# Redesigning a three-helix minibinder against HPr kinase/phosphorylase

The most distinctive feature of this site is a tryptophan on a loop of the target, a broad aromatic surface that a binder can cover. The target is HPr kinase/phosphorylase from Bacillota, and the binder is a 65-residue minibinder built from three helices. Every structure and every change in binding described here was computed from models; none has been tested at the bench.

Target sequence: MPKSITIGEILNKEQYVQVTGNEDALKRPIYVAEINRPGFELAGFFKHSDFRRIIIFGDKESAFISEMSEARQREIFPFLVNDEVPCIIIAKGNECPPILMEIAKEREFPIFVTEVSTGRVSIELTSILDEALAPETLIHGVFLNIYGKGVIIKGDSGIGKSEIALELVKRGHLLVADDAVELYHLGQSIVGKAPEVLTNLLEIRGIGVIDVSKMFGISSILDKDKVDLIIQLDRWVPSREYTRVGVEENDSTEEILGVKIPKIVVPVSSGRSMSVIIEAAVMNMRLREYGVDSSKEFVERILKNIDKNKE

Starting binder sequence: MTEEEERLNDEAAVAFMTLVMLGKDDPEARKLYRELFEAMDRGDYEEVRRLKEEAEKMLEELRRR

Modelled complex:
């Protein structure tokens, strides 16, 4: 089943008055985040028409219709009042054409009237529909905000991801998700959050489940964040050449829901604090964004932040 | 681990990761950060200090490029 949202979930009853159709019309699904101002369709041209879109009539559409004969309206309107179209919205206080109302009533098709301007209706509905219909996926990993960047930490089970996340939280970074990360394609970005049942929780071997908000305060959690970086943890084998460690220009991305996200492979060793390595990776990414070259100054900045975060 | 050793480990971790990210296509940088991480992994603090200083020096050279 494709992702959908209902008309009743998106249309504010105080702003949008239903003038045709029954109450079940509020349950009609919307599958696309696009809006149609049907100029070509009103002129009788339907080639390549996508009828899955909400139709909006504003001043121009109303004016065009006022110049159509009744016969022409009866020829055209049935193509706009069909099972694929979620609804028609008459914007900016325009009146619903009498013939359109007649046809919509016969078909139990929902028409809404609003005082809201045509442009504002289009912008607001597109924004709501983009969020509601955003493609989503689920990955295994930990998601934190580190130095203002959303960082997914991935690695094999038992490699220590949750323990590393705890150390990062103790150092003042923000937990978004442990174990599972829900990912959404919103606009040009990927946004991540925890599944509701896992919100604020961190599972540590030997300790159990920790509620980070209760243990470290609500300032230590973030309910969602943009994904800026993926850190792939890899087990260090002393005799192996690590040609994949770090960021390579052409191979250092992972695609999530059609968006390429920078990826860094970071080694894990026994007896080492991984939090500092991860912090350094994030700071290096930030400094690259600014085009700052300052190897000594950069190292000193990272060390200063590390010392500030110790207990 | 002593406070001194912990500070050295932090400094080495920063130098290591910075060298990995700034020296990505340089074979000499690759050799150096590999040796540094191995010294860190085995806890050879004398070697960690030496290699950390070499990494910091190489980072200054890479900056000039």
């Amino acid at each position: 089943m494709p992702k959908s949202i209902t008309i009743g979930e998106i249309l504010n009853k105080e702003q949008y008055v239903q003038v045709t159709g029954n109450e079940d019309a509020l349950k009609r699904p919307i599958y696309v985040a696009e809006i149609n101002r049907p100029g070509f369709e009103l002129a009788g041209f339907f080639k390549h028409s996508d009828f899955r879109r909400i139709i909006i009539f504003g001043d121009k559409e109303s004016a065009f219709i006022s110049e159509m004969s009744e016969a022409r309206q009866r020829e055209i309107f049935p193509f706009l009042v069909n099972d694929e179209v979620p609804c028609i919205i008459i914007a900016k206080g325009n009146e619903c054409p009498p013939i359109l109302m007649e046809i919509a009533k016969e078909r139990e098709f929902p028409i809404f009237v609003t005082e809201v301007s045509t442009g504002r209706v289009s912008i607001e509905l597109t924004s709501i529909l983009d969020e509601a219909l955003a493609p989503e996926t689920l990955i295994h990993g930990v998601f934190l905000n580190i130095y203002g960047k959303g960082v997914i930490i991935k690695g094999d089970s038992g490699i220590g991801k949750s323990e590393i996340a705890l150390e990062l939280v103790k150092r003042g970074h923000l937990l978004v998700a442990d174990d599972a990360v829900e990912l959404y394609h919103l606009g040009q970005s990927i946004v991540g959050k925890a599944p509701e049942v896992l919100t604020n929780l961190l599972e540590i071997r030997g300790i159990g489940v920790i509620d980070v908000s209760k243990m470290f305060g609500i300032s230590s959690i973030l309910d969602k964040d943009k994904v800026d970086l993926i850190i792939q943890l890899d087990r260090w084998v002393p005799s192996r050449e690590y040609t994949r460690v770090g960021v390579e220009e052409n191979d250092s991305t992972e695609e999530i829901l059609g968006v390429k996200i920078p990826k860094i492979v970071v080694p894990v060793s026994s007896g080492r604090s991984m939090s500092v390595i991860i912090e350094a990776a994030v700071m290096n990414m930030r400094l690259r964004e600014y085009g700052v070259d300052s190897s000594k100054e950069f190292v000193e900045r990272i060390l200063k932040n590390i010392d500030k975060n110790k207990e | 681990m002593t406070e001194e050793e912990e500070r050295l480990n932090d400094e080495a971790a920063v130098a290591f990761m910075t060298l990995v990210m700034l020296g990505k296509d340089d074979p000499e940088a690759r050799k150096l950060y590999r040796e540094l991480f191995e010294a860190m992994d085995r806890g050879d603090y004398e070697e960690v200090r030496r290699l950390k200083e070499e990494a910091e020096k190489m980072l200054e050279e890479l900056r000039r490029r």

That tryptophan is W236. In the starting model, the binder's second helix covered it with R34, F37 and E38. The binder's first helix lay along a greasier stretch of the target that included V276, I277, A280, A281, I302 and L303, with polar N284 and basic K310 nearby. The third helix added a few contacts around S294 and S295. Each variant below was compared with the baseline, meaning the best design so far.

## L22→P

Within the binder, the L22→P change was predicted to decrease affinity for the target. L22 sat near the end of helix 1 and had only a marginal contact with the target's N284. P22 made similarly slight contacts, with I264 and R288, so the local exchange explains little.

The larger effect was a shift of the whole pose. The binder's A13 lost V276, F16 lost P267 and R63 lost S294. A new salt bridge from E6 to R272 and a backbone hydrogen bond from T18 to R288 did not make up for this in the prediction. Proline fits poorly inside a helix, which probably disturbed the segment carrying most of the contacts. The baseline kept L22.

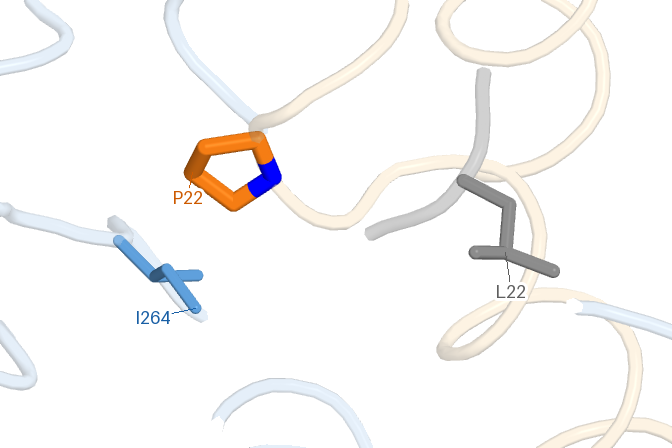
L22→P in close-up, with the old side chain gray, the new one orange and the target's I264 blue; the old binder is laid onto the new pose. In every panel, a dashed line is a polar contact in that particular model; only those that persist from model to model count as bonds in the text.

## E11→L with Y33→F

Bearing the E11→L and Y33→F substitutions together, the binder was predicted to bind the target much less strongly. On helix 1, E11 had rested against the target's L303. On helix 2, Y33 had only grazed V245.

The modelling could not settle on a reliable placement for this variant, so there were no new contacts to read. A leucine facing L303 might look like a natural match, yet the pair of edits fared badly. Because they were made together, neither can be blamed on its own. Both were dropped.

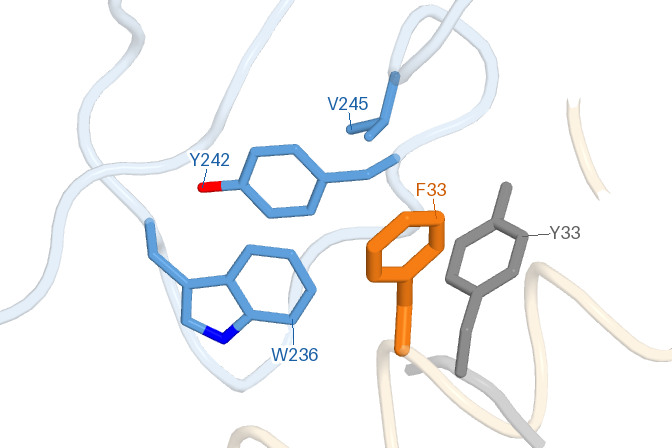
Y33→F in close-up, with the variant laid onto the earlier design's pose and the target's W236, Y242 and V245 drawn.

## T18→V with M40→A

When T18→V and M40→A were put into the binder together, predicted affinity for the target fell sharply. T18, on helix 1, had hydrogen-bonded to the target's N284 while also lying against F298. M40, on helix 2, had made only a glancing contact with R272.

Valine is close to threonine in size but has no hydroxyl, so it could not have kept the side chain's hydrogen bond to N284. That is a plausible part of the loss, though the joint test does not isolate it, and the variant had no dependable pose. The baseline kept both original residues.

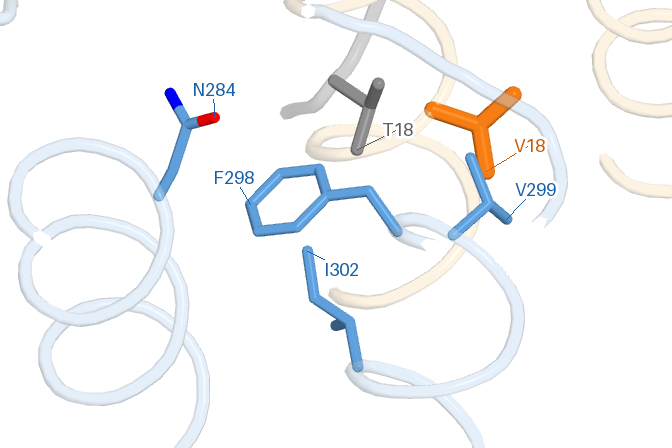
T18→V in close-up, with the target's N284, F298, V299 and I302 drawn.

## E38→D

E38→D, compared with the baseline, was predicted to enhance affinity for the target. This helix 2 position faced W236. The glutamate had packed against the tryptophan, whereas the shorter aspartate formed a hydrogen bond with it.

The charge was the same, so the difference probably lies in length: the shorter side chain may suit a polar contact here better. Nearby, the binder's R30 also gained packing against the target's E248. D38 was carried forward into the new baseline.

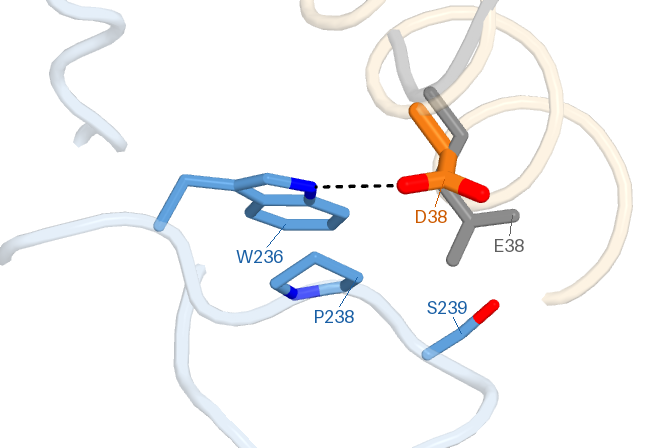
E38→D in close-up, with the target's W236, P238 and S239 drawn.

## R30→L

R30→L was predicted to weaken binding severely. In the baseline, R30 on helix 2 both packed against the target's E248 and formed a salt bridge with it.

Leucine has no charge to offer an acidic partner, and losing that pairing is the likeliest local cost. The variant produced no trustworthy pose, so what L30 might have touched instead is unknown. R30 stayed.

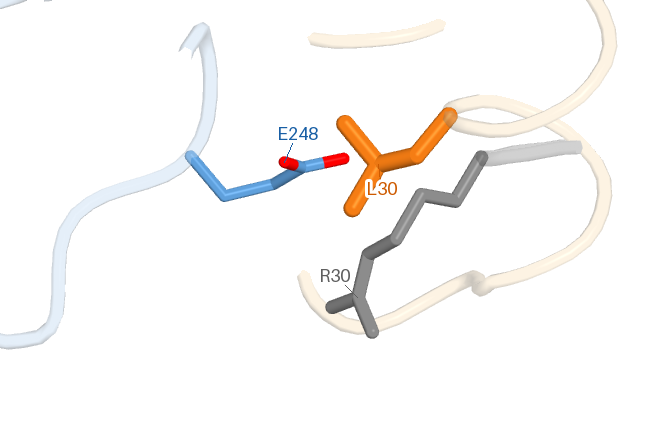
R30→L in close-up, with the variant laid onto the earlier design's pose and the target's E248 drawn.

## D10→S

Within the binder, the D10→S change was predicted to decrease affinity for the target by a large margin. D10, on helix 1, lay against the target's V276 and I306 in the baseline; in the starting model it had also paired with K310.

Serine is smaller and uncharged. Removing a negative charge close to a lysine may have hurt, but the model gave no firm placement for the variant, so this remains an inference. D10 was retained.

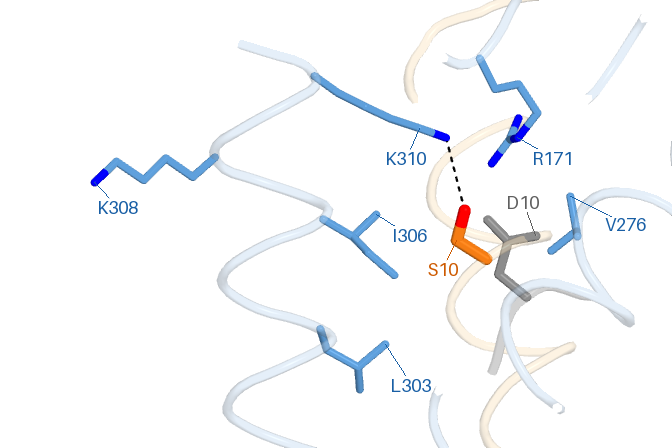
D10→S in close-up, with the target's R171, V276, L303, I306, K308 and K310 drawn.

## M21→Y

Bearing the M21→Y substitution, the binder was predicted to bind the target less strongly. M21, on helix 1, had packed against I264, A281 and N284 of the target. Y21 kept N284 and reached R288, but lost both I264 and A281.

The bulkier, more polar tyrosine appears to suit this partly greasy pocket less well than methionine did. Contacts elsewhere also went: R7 no longer paired with D307, D10 left I306, and D41 lost its hydrogen bond to S269. D38 did gain packing on W236. M21 remained in the baseline.

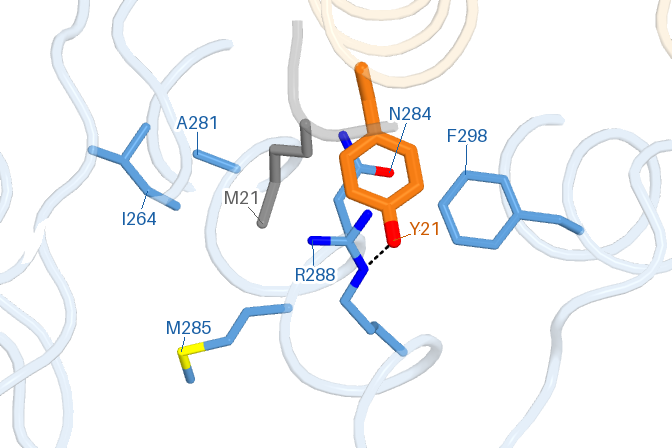
M21→Y in close-up, with the target's I264, A281, N284, M285, R288 and F298 drawn.

## Y45→F

When Y45→F was put into the binder, predicted affinity for the target held about level. Y45, on helix 3, had made only a fleeting contact with the target's R272, and F45 made no lasting one.

The edit removed a single hydroxyl from a residue that contributed little at the interface, which fits the flat result. The baseline kept tyrosine.

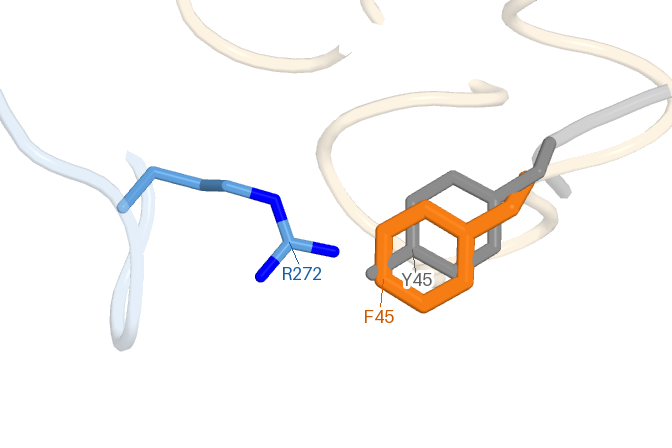
Y45→F in close-up, with the target's R272 drawn.

## M17→I

M17→I, compared with the baseline, was predicted to enhance affinity for the target. M17 sat mid-helix 1, against the target's V266, I277, A280 and A281. I17 gave up V266 but held the other three.

Around it, the binder's V14 gained packing on L303 and F16 on I277. Against that, D10 lost I306 and came close to D307, a like charge, while V20 lost V247. A compact, branched side chain may sit well against the alanines, but the contacts alone do not settle why the prediction improved. I17 joined D38 in the new baseline.

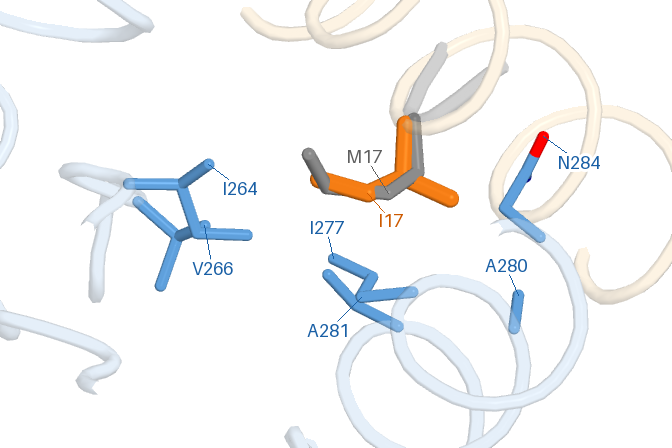
M17→I in close-up, with the target's I264, V266, I277, A280, A281 and N284 drawn.

## F37→Y

F37→Y was predicted to weaken binding. F37, on helix 2, had packed against the target's W236, P267 and I277. Y37 kept the first two and added a hydrogen bond from its side chain to the backbone of P267, but it lost I277.

The binder's A13 also came away from V276, while the backbone of M40 gained a hydrogen bond to R272. The added polar contact apparently did not repay the lost greasy ones. F37 stayed.

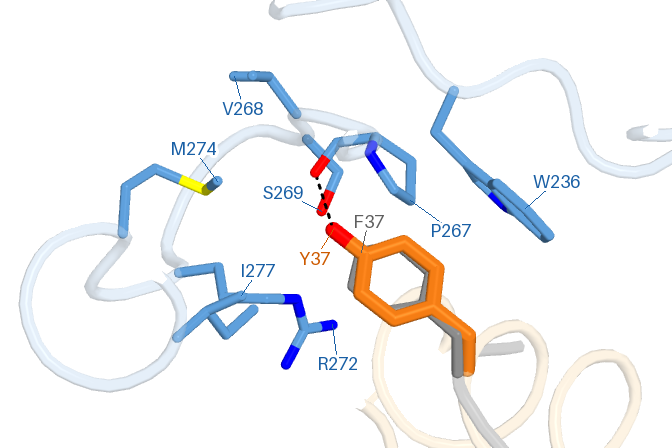
F37→Y in close-up, with the target's W236, P267, V268, S269, R272, M274 and I277 drawn.

## A13→L with V20→T

Within the binder, the combined A13→L and V20→T change was predicted to decrease affinity for the target greatly. Both residues are on helix 1. A13 had packed against the target's V276; L13 packed against I277 instead. Position 20 had no lasting target contact before or after.

D38 gained a hydrogen bond to S239, which did not rescue the variant. Leucine's extra bulk may have been hard to accommodate where alanine had fitted, but the two edits were not separated. Neither was kept.

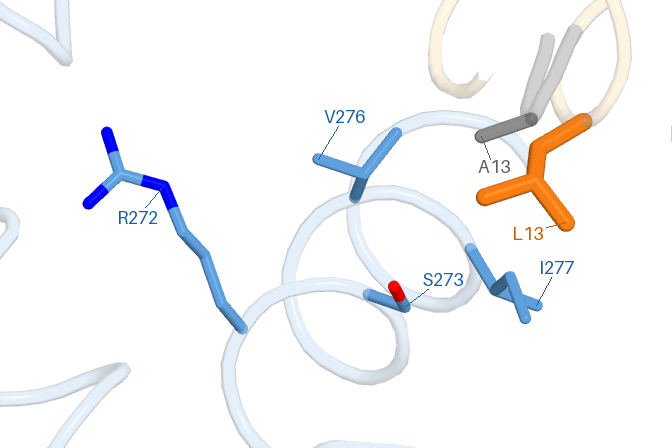
A13→L in close-up, with the target's R272, S273, V276 and I277 drawn.

## Y33→K

Bearing the Y33→K substitution, the binder was predicted to bind the target much less strongly. Y33, on helix 2, had no lasting contact with the target in this baseline, and K33 came without a dependable pose.

The contacts therefore do not explain the size of the drop. The edit replaced an aromatic ring with a flexible positive charge, but how that did harm cannot be read from the model. Y33 was kept.

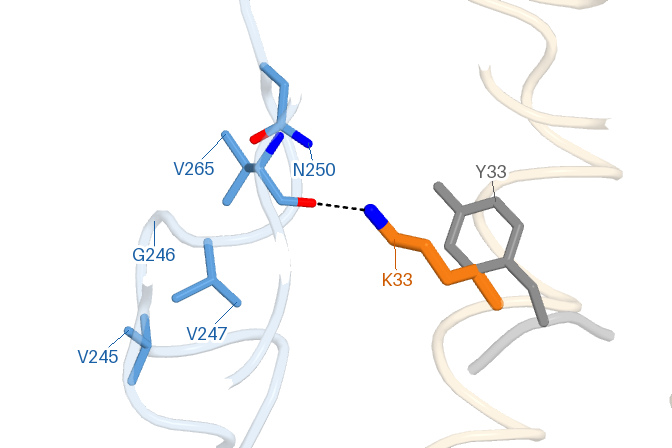
Y33→K in close-up, with the target's V245, G246, V247, N250 and V265 drawn.

## F37→L

When F37→L was put into the binder, predicted affinity for the target fell steeply. Phenylalanine had packed against W236, P267 and I277; L37 held only P267.

Leucine is still greasy, so hydrophobicity alone was evidently not enough. The likely loss is the aromatic ring's broad contact with the tryptophan. The baseline kept F37.

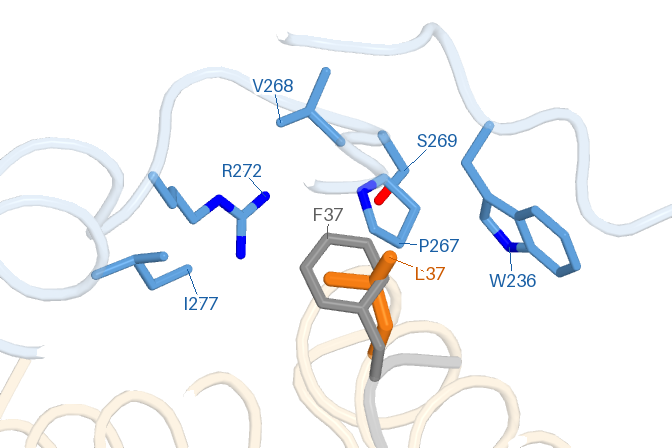
F37→L in close-up, with the target's W236, P267, V268, S269, R272 and I277 drawn.

## R34→D

R34→D, compared with the baseline, was predicted to roughly preserve affinity for the target. R34, on helix 2, had lain against W236. D34 did the same and also touched the target's Y242.

The edit reversed the charge, yet R34 had no salt bridge to lose, which may be why the swap cost little. The baseline kept arginine.

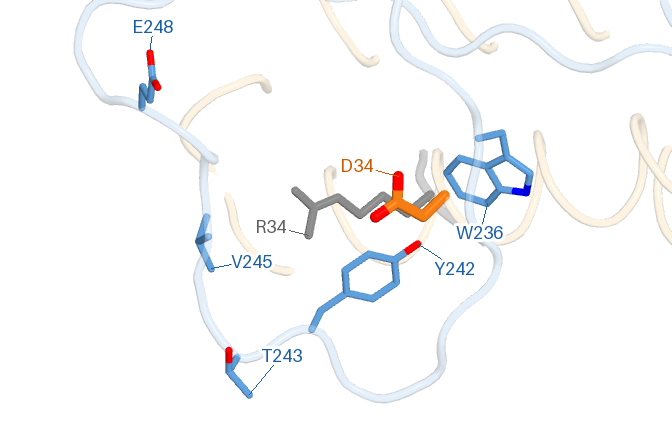
R34→D in close-up, with the target's W236, Y242, T243, V245 and E248 drawn.

## V20→L with D41→Q

V20→L and D41→Q together were predicted to improve binding. On helix 1, V20 had no lasting target contact, while L20 lightly touched V265 and P267. On helix 2, D41 had packed on W236 and hydrogen-bonded to S269; Q41 kept the bond to S269 but gave up the tryptophan.

The neighbouring D38 gained side-chain hydrogen bonds to both the backbone and the side chain of S239. Glutamine is neutral but still polar, which is consistent with the retained bond. The gain belongs to the pair, since neither edit was tried alone. Both were carried forward.

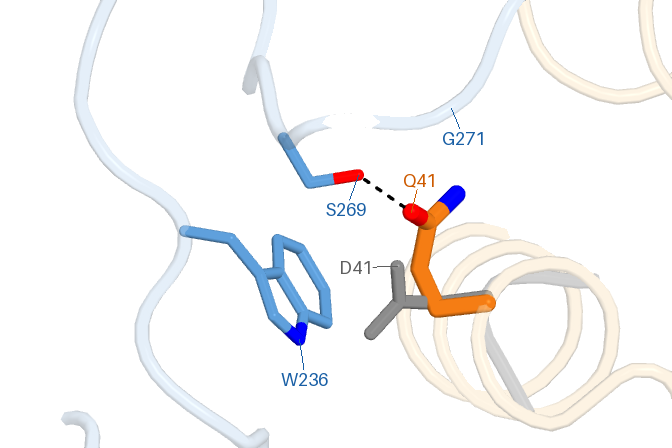
D41→Q in close-up, with the target's W236, S269 and G271 drawn.

## E6→R

Within the binder, the E6→R change was not predicted to alter affinity for the target appreciably. E6, on helix 1, had formed a salt bridge with K310. R6 lost it and instead lay against R272, a residue of like charge.

At the same time, the binder's D10 gained a salt bridge with R272. One favorable charge pair replaced another, which may account for the balance. E6 was kept.

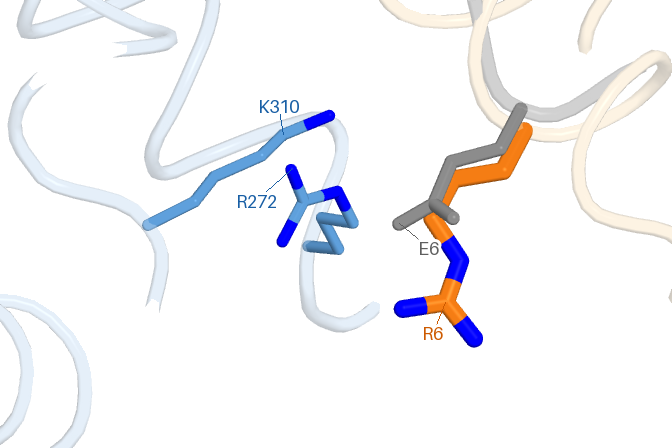
E6→R in close-up, with the target's R272 and K310 drawn.

## The final design

The best design carried E38→D, M17→I, V20→L and D41→Q, and was predicted to bind far more strongly than the starting binder.

Final binder sequence: MTEEEERLNDEAAVAFITLLMLGKDDPEARKLYRELFDAMQRGDYEEVRRLKEEAEKMLEELRRR

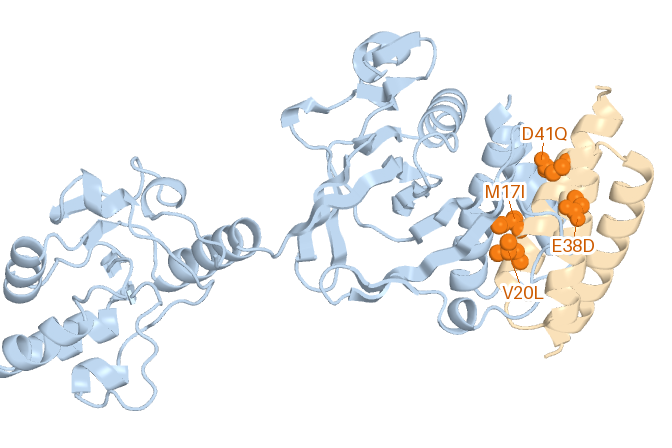
The whole final complex, with the target pale blue, the binder pale orange and the side chains that differ from the start shown as orange spheres.

## What this target wants from a binder

The predictions favor a binder that covers W236 with an aromatic side chain. Position 37 carried that role: phenylalanine outperformed both tyrosine and leucine, so the site seems to want a ring without an added hydroxyl. Beside it, position 38 favored a short acid that can hydrogen-bond to W236 and S239. Position 34 was more forgiving, accepting either arginine or aspartate. At position 41, a polar side chain that reaches S269 is a sensible choice, though glutamine was tested only alongside V20→L.

Along helix 1, the predictions favor close-fitting, mostly greasy side chains: isoleucine at 17 against I277, A280 and A281, and methionine rather than tyrosine at 21. Small alanine at 13 and threonine at 18, with its bond to N284, look worth keeping, but the evidence against their replacements comes from paired edits. The same caution applies to E11 beside L303.

Charge matters at the edges. An acid at 10 near K310 and an arginine at 30 facing E248 both appear important, while position 6 tolerated a reversal when D10 found another partner. Y33 is best left alone, even though its contacts do not show why. Above all, the predictions advise against proline within helix 1, and against trading the ring at 37 for a merely greasy side chain.